The target is a DUF7662 domain-containing protein from Alphaproteobacteria.

Target sequence: MGKYDPLGGYLRRLKTDSVDLGFAEIERILGAMLPKSAQRPQWWANQIDPQGRHVQTRAWREAGYDAFPEAGAERVRFVRRQV

Starting antibody Fv, with VH and VL each numbered sequentially: VH: EVQLVESGGGLVQPGGSLRLSCAASGFTFSKPPMNWVRQAPGKGLEWVGEIGLDGGEETTHYAESVKGRFTISRDDSKNSLYLQMNSLKTEDTAVYYCARARKFWDNDKWLSYGFAPWGQGTTVTVSS VL: DIVMTQTPLSLSVTPGQPASISCKSSQSLLSPNGLTLLNWVLQKPGQSPQRLIYEVSNRSSGVPDRFSGSGSGTDFTLKISRVEAEDVGVYYCMQGLSLPTFGQGTKLEIK

Predicted starting complex, target first:
């Protein structure tokens, strides 16, 4: 059970194509604090690392979403990819 | 609730200067990108400039029509945005709005989903 | 600069009837990762502007569902399914791919 799996579960249950989540809301979903590096937009990158080094990215990417952190805010917009 | 309130507008002669202020409230602290947009009487919206962050460094950008004459600054401790306008011209006559840009990171750059919220505006009249 | 062109510039509509506003950009507003940076702004008489729609079709908070946006690439449309008196004002499209530029505005009036 990966640390970020609860976020993926949350996103899979959504009925909408997008959602905005604050860091506090994400931490409640995870049951754990986000790392300090989550303050950097690059931490939310949507590129799946072939080496498996970015486990958080897999949580939303495998749920069918991309993450878009907002400038100057502790908030992320998740948008469903079109198939 | 997030609110923006502009002040400092007034009547000024061509060649004069004014300093506009924009007070922000209801923000959790983070350095959101802030913008000035103006609207001349009976005209459409014209972007004036932006102050934001790029790689942790404060950045400013200006429309060509004001570059070299206008300076945007901010004081995060006072939650305030400023527009210093020098060498004013009659074509600078407008209502000036401050606005928060809603920017989102898309892999390697910031992209804009517009401005929300907007302030109420402050009027600058430049005439002789 | 990306030039934004709106048509019509003025629109007079009988209450209860639909309205449609076109916006064309001088270049594609599609980002490399599939986001389209076209936004709509409404300025009601005597009021400051307010964001209406962002990223083509997403309604801002409090915007009625009679407003819808569509389009891709360079061609975009704002539709009001049933115009009401409170919808009067000037509608602007705006691009967010680079330094912001606005369309000329479309003034909506009630007949």
């Amino acid at each position: 059970m990966g640390k970020y799996d609860p976020l993926g579960g949350y996103l899979r249950r959504l009925k909408t194509d997008s959602v905005d989540l604050g860091f506090a809301e994400i931490e409640r979903i995870l049951g754990a604090m986000l790392p300090k590096s989550a303050q950097r937009p690059q931490w939310w990158a949507n590129q799946i690392d072939p080496q498996g080094r970015h486990v958080q990215t897999r949580a939303w990417r495998e749920a069918g979403y991309d993450a878009f952190p907002e400038a100057g805010a502790e908030r992320v917009r998740f948008v469903r990819r079109q198939v | 609730e997030v609110q923006l309130v502009e002040s400092g507008g007034g009547l000024v002669q061509p060649g004069g200067s004014l300093r506009l202020s924009c007070a922000a409230s209801g923000f959790t602290f983070s350095k959101p990108p802030m913008n000035w947009v103006r609207q001349a009487p009976g005209k459409g919206l014209e972007w004036v400039g932006e102050i934001g962050l790029d790689g942790g460094e404060e950045t400013t950008h200006y429309a060509e029509s004001v570059k070299g004459r206008f300076t945007i600054s901010r004081d995060d401790s006072k939650n305030s945005l400023y527009l210093q306008m020098n060498s004013l011209k009659t074509e600078d006559t407008a209502v000036y709005y401050c606005a928060r840009a809603r920017k989102f990171w898309d892999n390697d750059k910031w992209l804009s989903y517009g401005f929300a919220p907007w302030g109420q505006g402050t009027t600058v009249t430049v005439s002789s | 600069d990306i030039v934004m062109t709106q048509t019509p510039l003025s629109l007079s509509v009988t209450p209860g009837q639909p309205a449609s506003i076109s916006c064309k950009s001088s270049q594609s507003l599609l980002s490399p990762n599939g986001l389209t940076l076209l936004n709509w702004v409404l300025q009601k008489p005597g009021q400051s502007p307010q964001r209406l729609i962002y990223e083509v079709s997403n309604r801002s908070s409090g915007v009625p569902d009679r407003f819808s946006g569509s389009g891709s690439g360079t061609d975009f449309t704002l539709k009001i399914s049933r115009v009401e008196a409170e919808d009067v004002g000037v509608y602007y499209c705006m691009q967010g791919l680079s330094l912001p530029t606005f369309g000329q505005g479309t003034k909506l009036e009630i007949k």

Every structure and binding outcome here is a computer prediction, and none has been measured.

## Candidate 1: VH S112N

The VH S112N variant, in CDR-H3, is predicted to bind far more tightly than the starting design, our first reference. Neither serine nor asparagine keeps a contact with the target here, so the visible changes all lie elsewhere. VH R102 gains a salt bridge to target D20, while also coming near the like charge of target R77. Target G72 trades its contacts with VH S30 for a backbone hydrogen bond with VH K31, and the salt bridge from VL E55 to target R77 is lost.

Asparagine may favor a different set of the loop, though that is an inference. The swap is carried forward into the new reference.

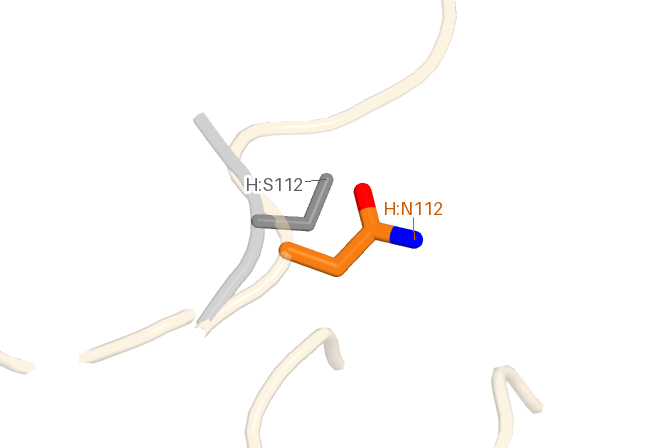
VH S112N, with the old side chain in gray and the new in orange; target residues, blue when shown, are too distant to appear here. Each close-up shows one of several predicted models, with close polar atoms joined by dashes; the discussion ignores those that don't recur across predictions.

## Candidate 2: VL L35K

With the reference as the baseline, VL L35K in CDR-L1 leaves predicted affinity about the same. The leucine rests against target F68, whereas the lysine finds no lasting partner. This hydrophobic contact seems dispensable, perhaps because CDR-H3 also covers that ring. The reference keeps its leucine.

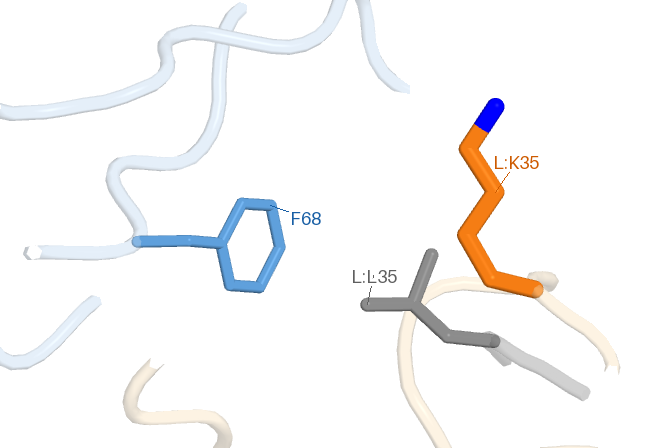
VL L35K, shown with target F68.

## Candidate 3: VH G55A

For VH G55A in CDR-H2, the prediction amounts to a neutral change. Neither residue engages the target in a sustained way. Alanine adds a methyl group and restricts the backbone, which the loop appears to tolerate without benefit, so glycine stays.

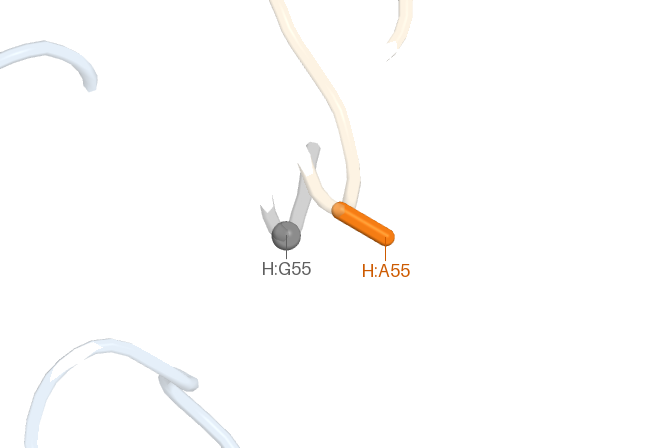
VH G55A, with no target residue near enough to draw.

## Candidate 4: VH R102F

Variant VH R102F, in CDR-H3, behaves in the model as a severely compromised binder. The arginine forms salt bridges with target D20 and E70, despite lying close to target R75 and R77. Phenylalanine only grazes target E70.

Removing the positive charge should relieve any repulsion from those arginines, but it also gives up both salt bridges, and a nonpolar ring has little to offer carboxylates. The attraction apparently matters much more in this patch of mixed charge. VH R102 is retained.

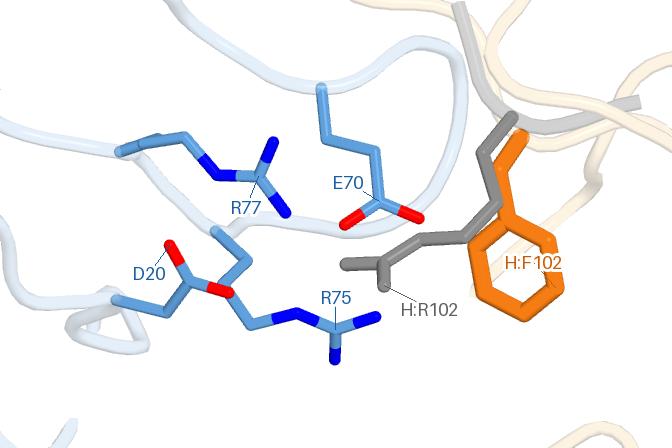
VH R102F among target D20, E70, R75 and R77.

## Candidate 5: VH D106W

Under VH D106W, also in CDR-H3, predicted affinity moves downward. Aspartate sits against target F68. Tryptophan keeps that contact and reaches target N46 and D66 as well, while VL L35 loses its hold on target F68.

The wider footprint does not pay. The indole may crowd its neighbors, or the loop may depend on the carboxylate it replaces, and this swap cannot separate the two. The reference is unchanged.

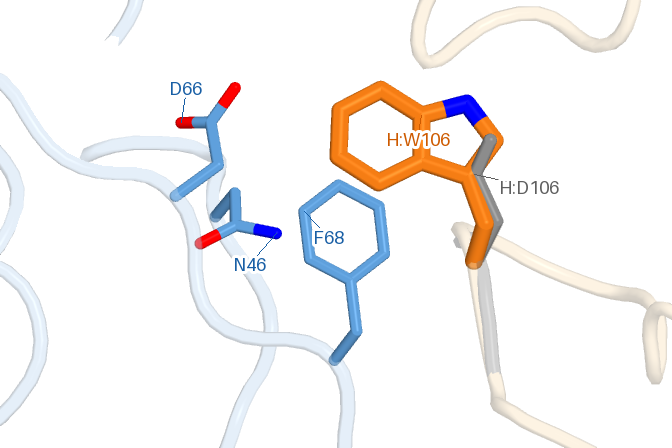
VH D106W beside target N46, D66 and F68.

## Candidate 6: VH Y113K

The VH Y113K variant, in CDR-H3, is predicted to bind far less tightly than the reference. The tyrosine only brushes target R77, and lysine puts a positive charge next to that same arginine. VH R102 moves away from target R77 and loses its bridge to target D20, and the backbone bond between VH K31 and target G72 goes too.

VH R100 picks up a salt bridge to target E70, evidently too little to compensate. Charge repulsion that unsettles the surrounding contacts is a plausible reading, and the swap is dropped.

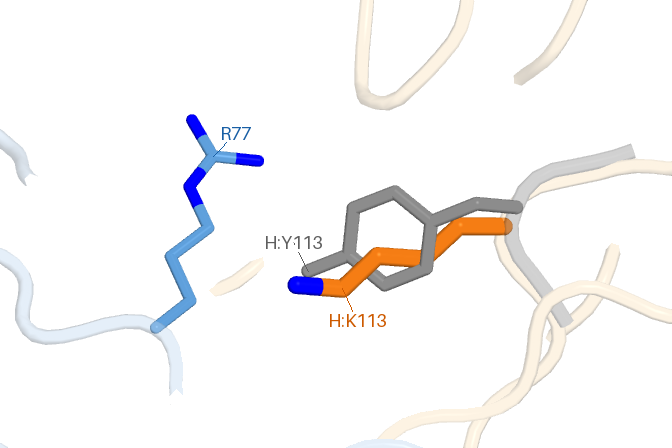
VH Y113K next to target R77.

## Candidate 7: VH S30Y

Relative to the reference, VH S30Y in CDR-H1 sharply lowers computed affinity. Serine and tyrosine both lie against target A73, so the contacts do not explain the loss. There may be too little room for a large ring beside this target loop. Serine stays.

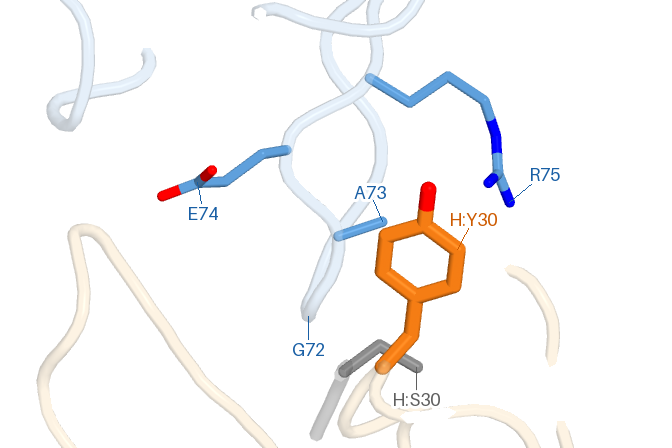
VH S30Y alongside target G72, A73, E74 and R75.

## Candidate 8: VH Y113S

The predicted verdict on VH Y113S is an improvement. Serine, like the tyrosine before it, makes only glancing contact with target R77. The difference appears in CDR-L2, where VL E55 recovers its salt bridge to that arginine.

A small, neutral side chain probably leaves room for the pair to form, without the repulsion expected of lysine. The swap joins VH S112N in the reference.

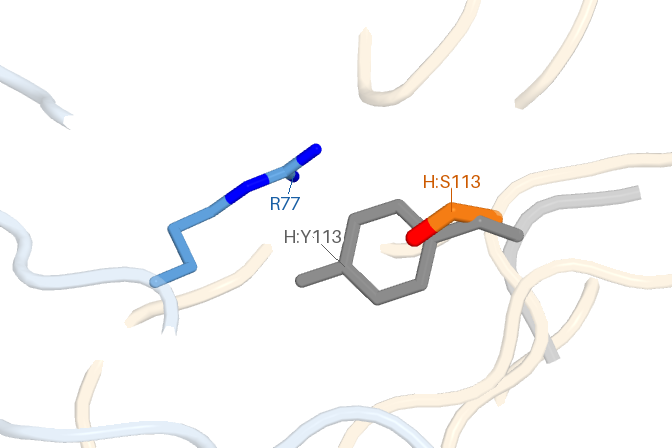
VH Y113S, shown with target R77.

## Candidate 9: VL S98T

Variant VL S98T, in CDR-L3, is modelled as roughly equivalent to the reference. Threonine keeps the hydroxyl and adds a methyl group, but neither residue has a stable contact with the target. The swap is not kept.

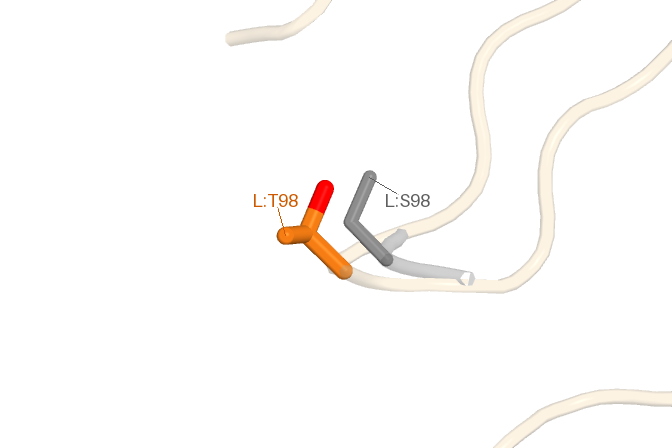
VL S98T, with no target residue within drawing distance.

## Candidate 10: VL S60D

Under VL S60D in CDR-L2, predicted affinity hardly moves. The serine has no regular partner on the target, and the aspartate finds none either. The added negative charge presumably sits too far from the target's arginines to matter, and the reference stands.

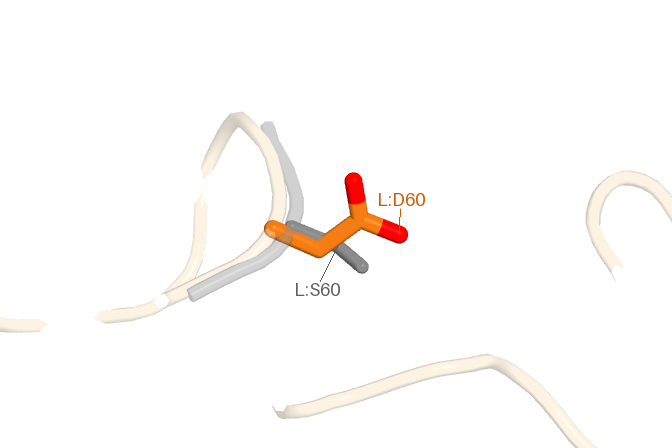
VL S60D, with no target residue close enough to show.

## Candidate 11: VH S30Y with VH S113 present

The VH S30Y variant, now made on the reference carrying VH S113, is predicted to bind far more weakly. In this background VH S30 hydrogen-bonds to the backbone of target G72, and tyrosine gives that up without settling on anything else. VH R102 also loses target D20, while VL Y54 comes to rest on target R77.

The lost hydrogen bond cannot be the whole story, since the same swap is costly in candidate 7, where serine lacks it. Poor tolerance of bulk fits both cases better. Serine is kept again.

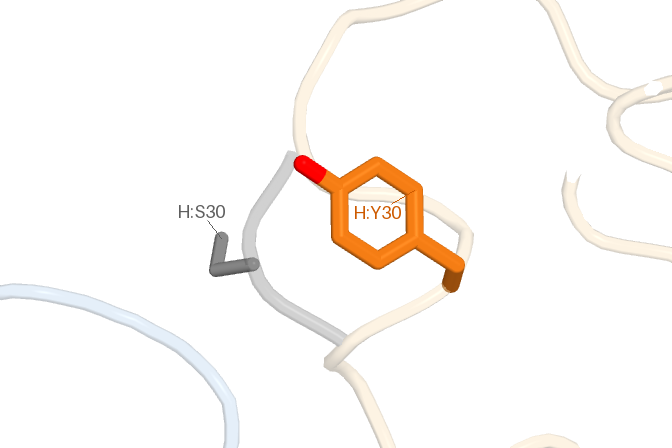
VH S30Y, with the old binder laid onto the new pose and no target residue near enough to draw.

## Candidate 12: VH F104Y

Taking the reference as the baseline, VH F104Y in CDR-H3 lowers predicted affinity. Phenylalanine nestles against target F68, E70 and R77. Tyrosine keeps those contacts and adds a hydrogen bond to target R77. Elsewhere VH R100 pairs with target E70 and VL Y54 meets target R77, but the bridge from VH R102 to target D20 breaks.

A hydroxyl entering an interface has to shed water, and this one may also disturb the charged network beside it. The new hydrogen bond seems not to cover those costs, and phenylalanine remains.

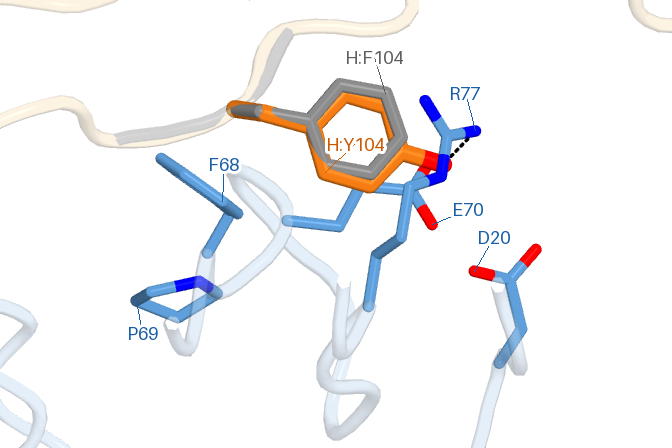
VH F104Y with target D20, F68, P69, E70 and R77.

## Candidate 13: VH D106S

For VH D106S, the prediction is a large setback. Serine still touches target F68, as aspartate does, so the local contact explains little. Further off, VH S30 settles against target G72, VH R100 bridges to target E70 and VL Y54 contacts target R77, while VH R102 again parts from target D20.

Since both a larger and a smaller neutral residue do worse here, size alone is an unlikely cause. The carboxylate may help organize CDR-H3 or balance its positive charges. Aspartate stays in the reference.

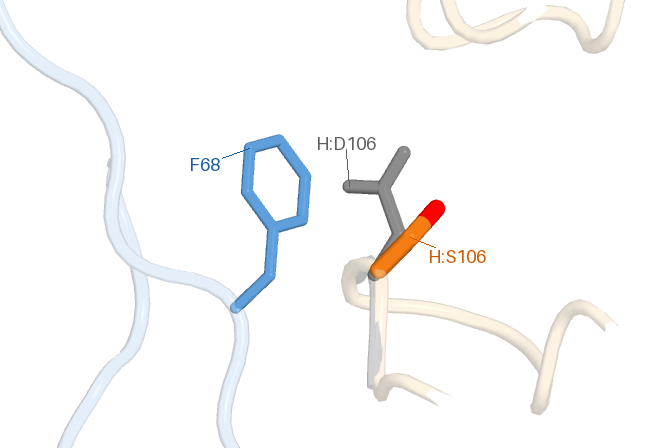
VH D106S beside target F68.

## Candidate 14: VL L97Y

Variant VL L97Y, in CDR-L3, behaves in the model as an improved binder. Neither leucine nor tyrosine holds a contact with the target, and the rest of the interface offers no explanation. The ring could be supporting the neighboring loops, but that is conjecture. The swap is carried into the reference.

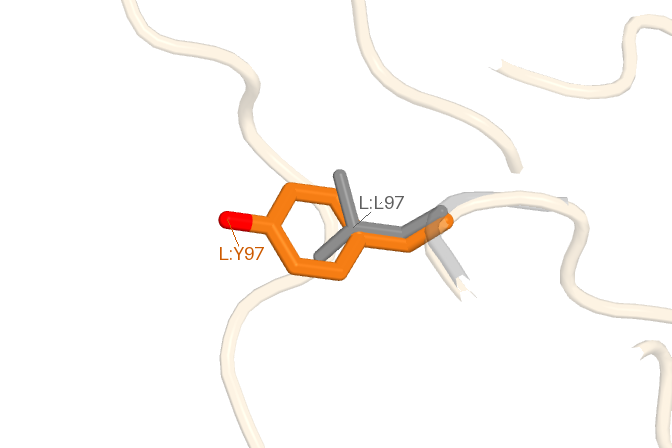
VL L97Y, with no target residue close enough to appear.

## Candidate 15: VH S113Y

Under VH S113Y, which restores the original tyrosine, computed affinity moves downward. Serine lightly touches target R77, whereas tyrosine has no persistent contact, and the salt bridge between VL E55 and target R77 disappears.

This mirrors candidate 8 and supports the idea that serine helps by leaving room for that pair. The effect probably depends on context, since the starting design has both the tyrosine and the bridge. Serine is retained.

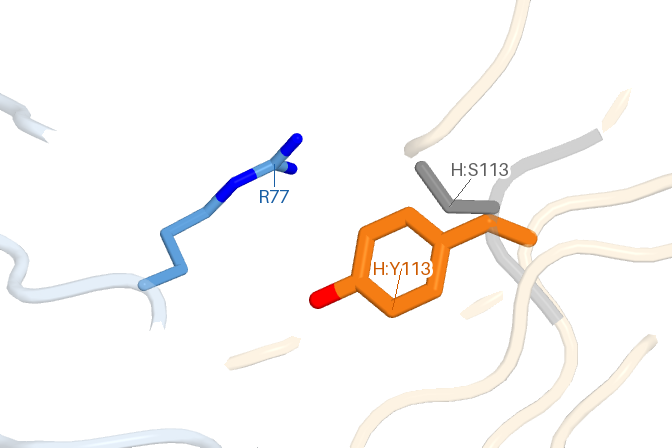
VH S113Y near target R77.

## What the predictions favor

The best design is candidate 14, which carries VH S112N, VH Y113S and VL L97Y. It is predicted to bind far better than the starting Fv, and its interface is modelled with confidence.

Its sequence: VH: EVQLVESGGGLVQPGGSLRLSCAASGFTFSKPPMNWVRQAPGKGLEWVGEIGLDGGEETTHYAESVKGRFTISRDDSKNSLYLQMNSLKTEDTAVYYCARARKFWDNDKWLNSGFAPWGQGTTVTVSS VL: DIVMTQTPLSLSVTPGQPASISCKSSQSLLSPNGLTLLNWVLQKPGQSPQRLIYEVSNRSSGVPDRFSGSGSGTDFTLKISRVEAEDVGVYYCMQGYSLPTFGQGTKLEIK

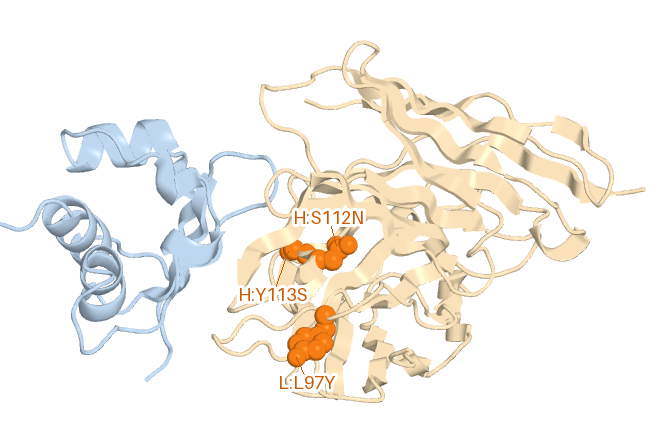
The whole final complex, with the target in pale blue, the binder in pale orange and the side chains that differ from the start as orange spheres.

The predictions favor a binder whose CDR-H3 lies along the target from F68 to A71. VH F104 covers target F68, E70 and R77, VH W105 meets target P41, Q42 and P69, and VH W110 lies against target P41, E70 and A71. Backbone hydrogen bonds join VH K103 to target A71 and VH W105 to target P69. Around this core, VH P33 touches target A71, and VL N33 and L35 flank target F68. The tryptophans are never swapped, so their importance rests on the structure alone, while VL L35 can become lysine at little predicted cost.

Among the tested positions, the model prefers arginine at VH 102, bridging target D20 and E70, with phenylalanine at VH 104 and aspartate at VH 106. It favors small serines at VH 30, beside the backbone of target G72, and at VH 113, where serine accompanies the salt bridge from VL E55 to target R77. Asparagine at VH 112 and tyrosine at VL 97 appear to help indirectly, although the other swaps at positions without target contacts are neutral.

The predictions argue against a positive charge at VH 113, a bulky ring at VH 30, and giving up the charge at VH 102 or VH 106. They also caution against judging a swap by the contacts it adds. Every candidate that loses the bridge from VH R102 to target D20 is predicted to bind more weakly, whatever it gains elsewhere.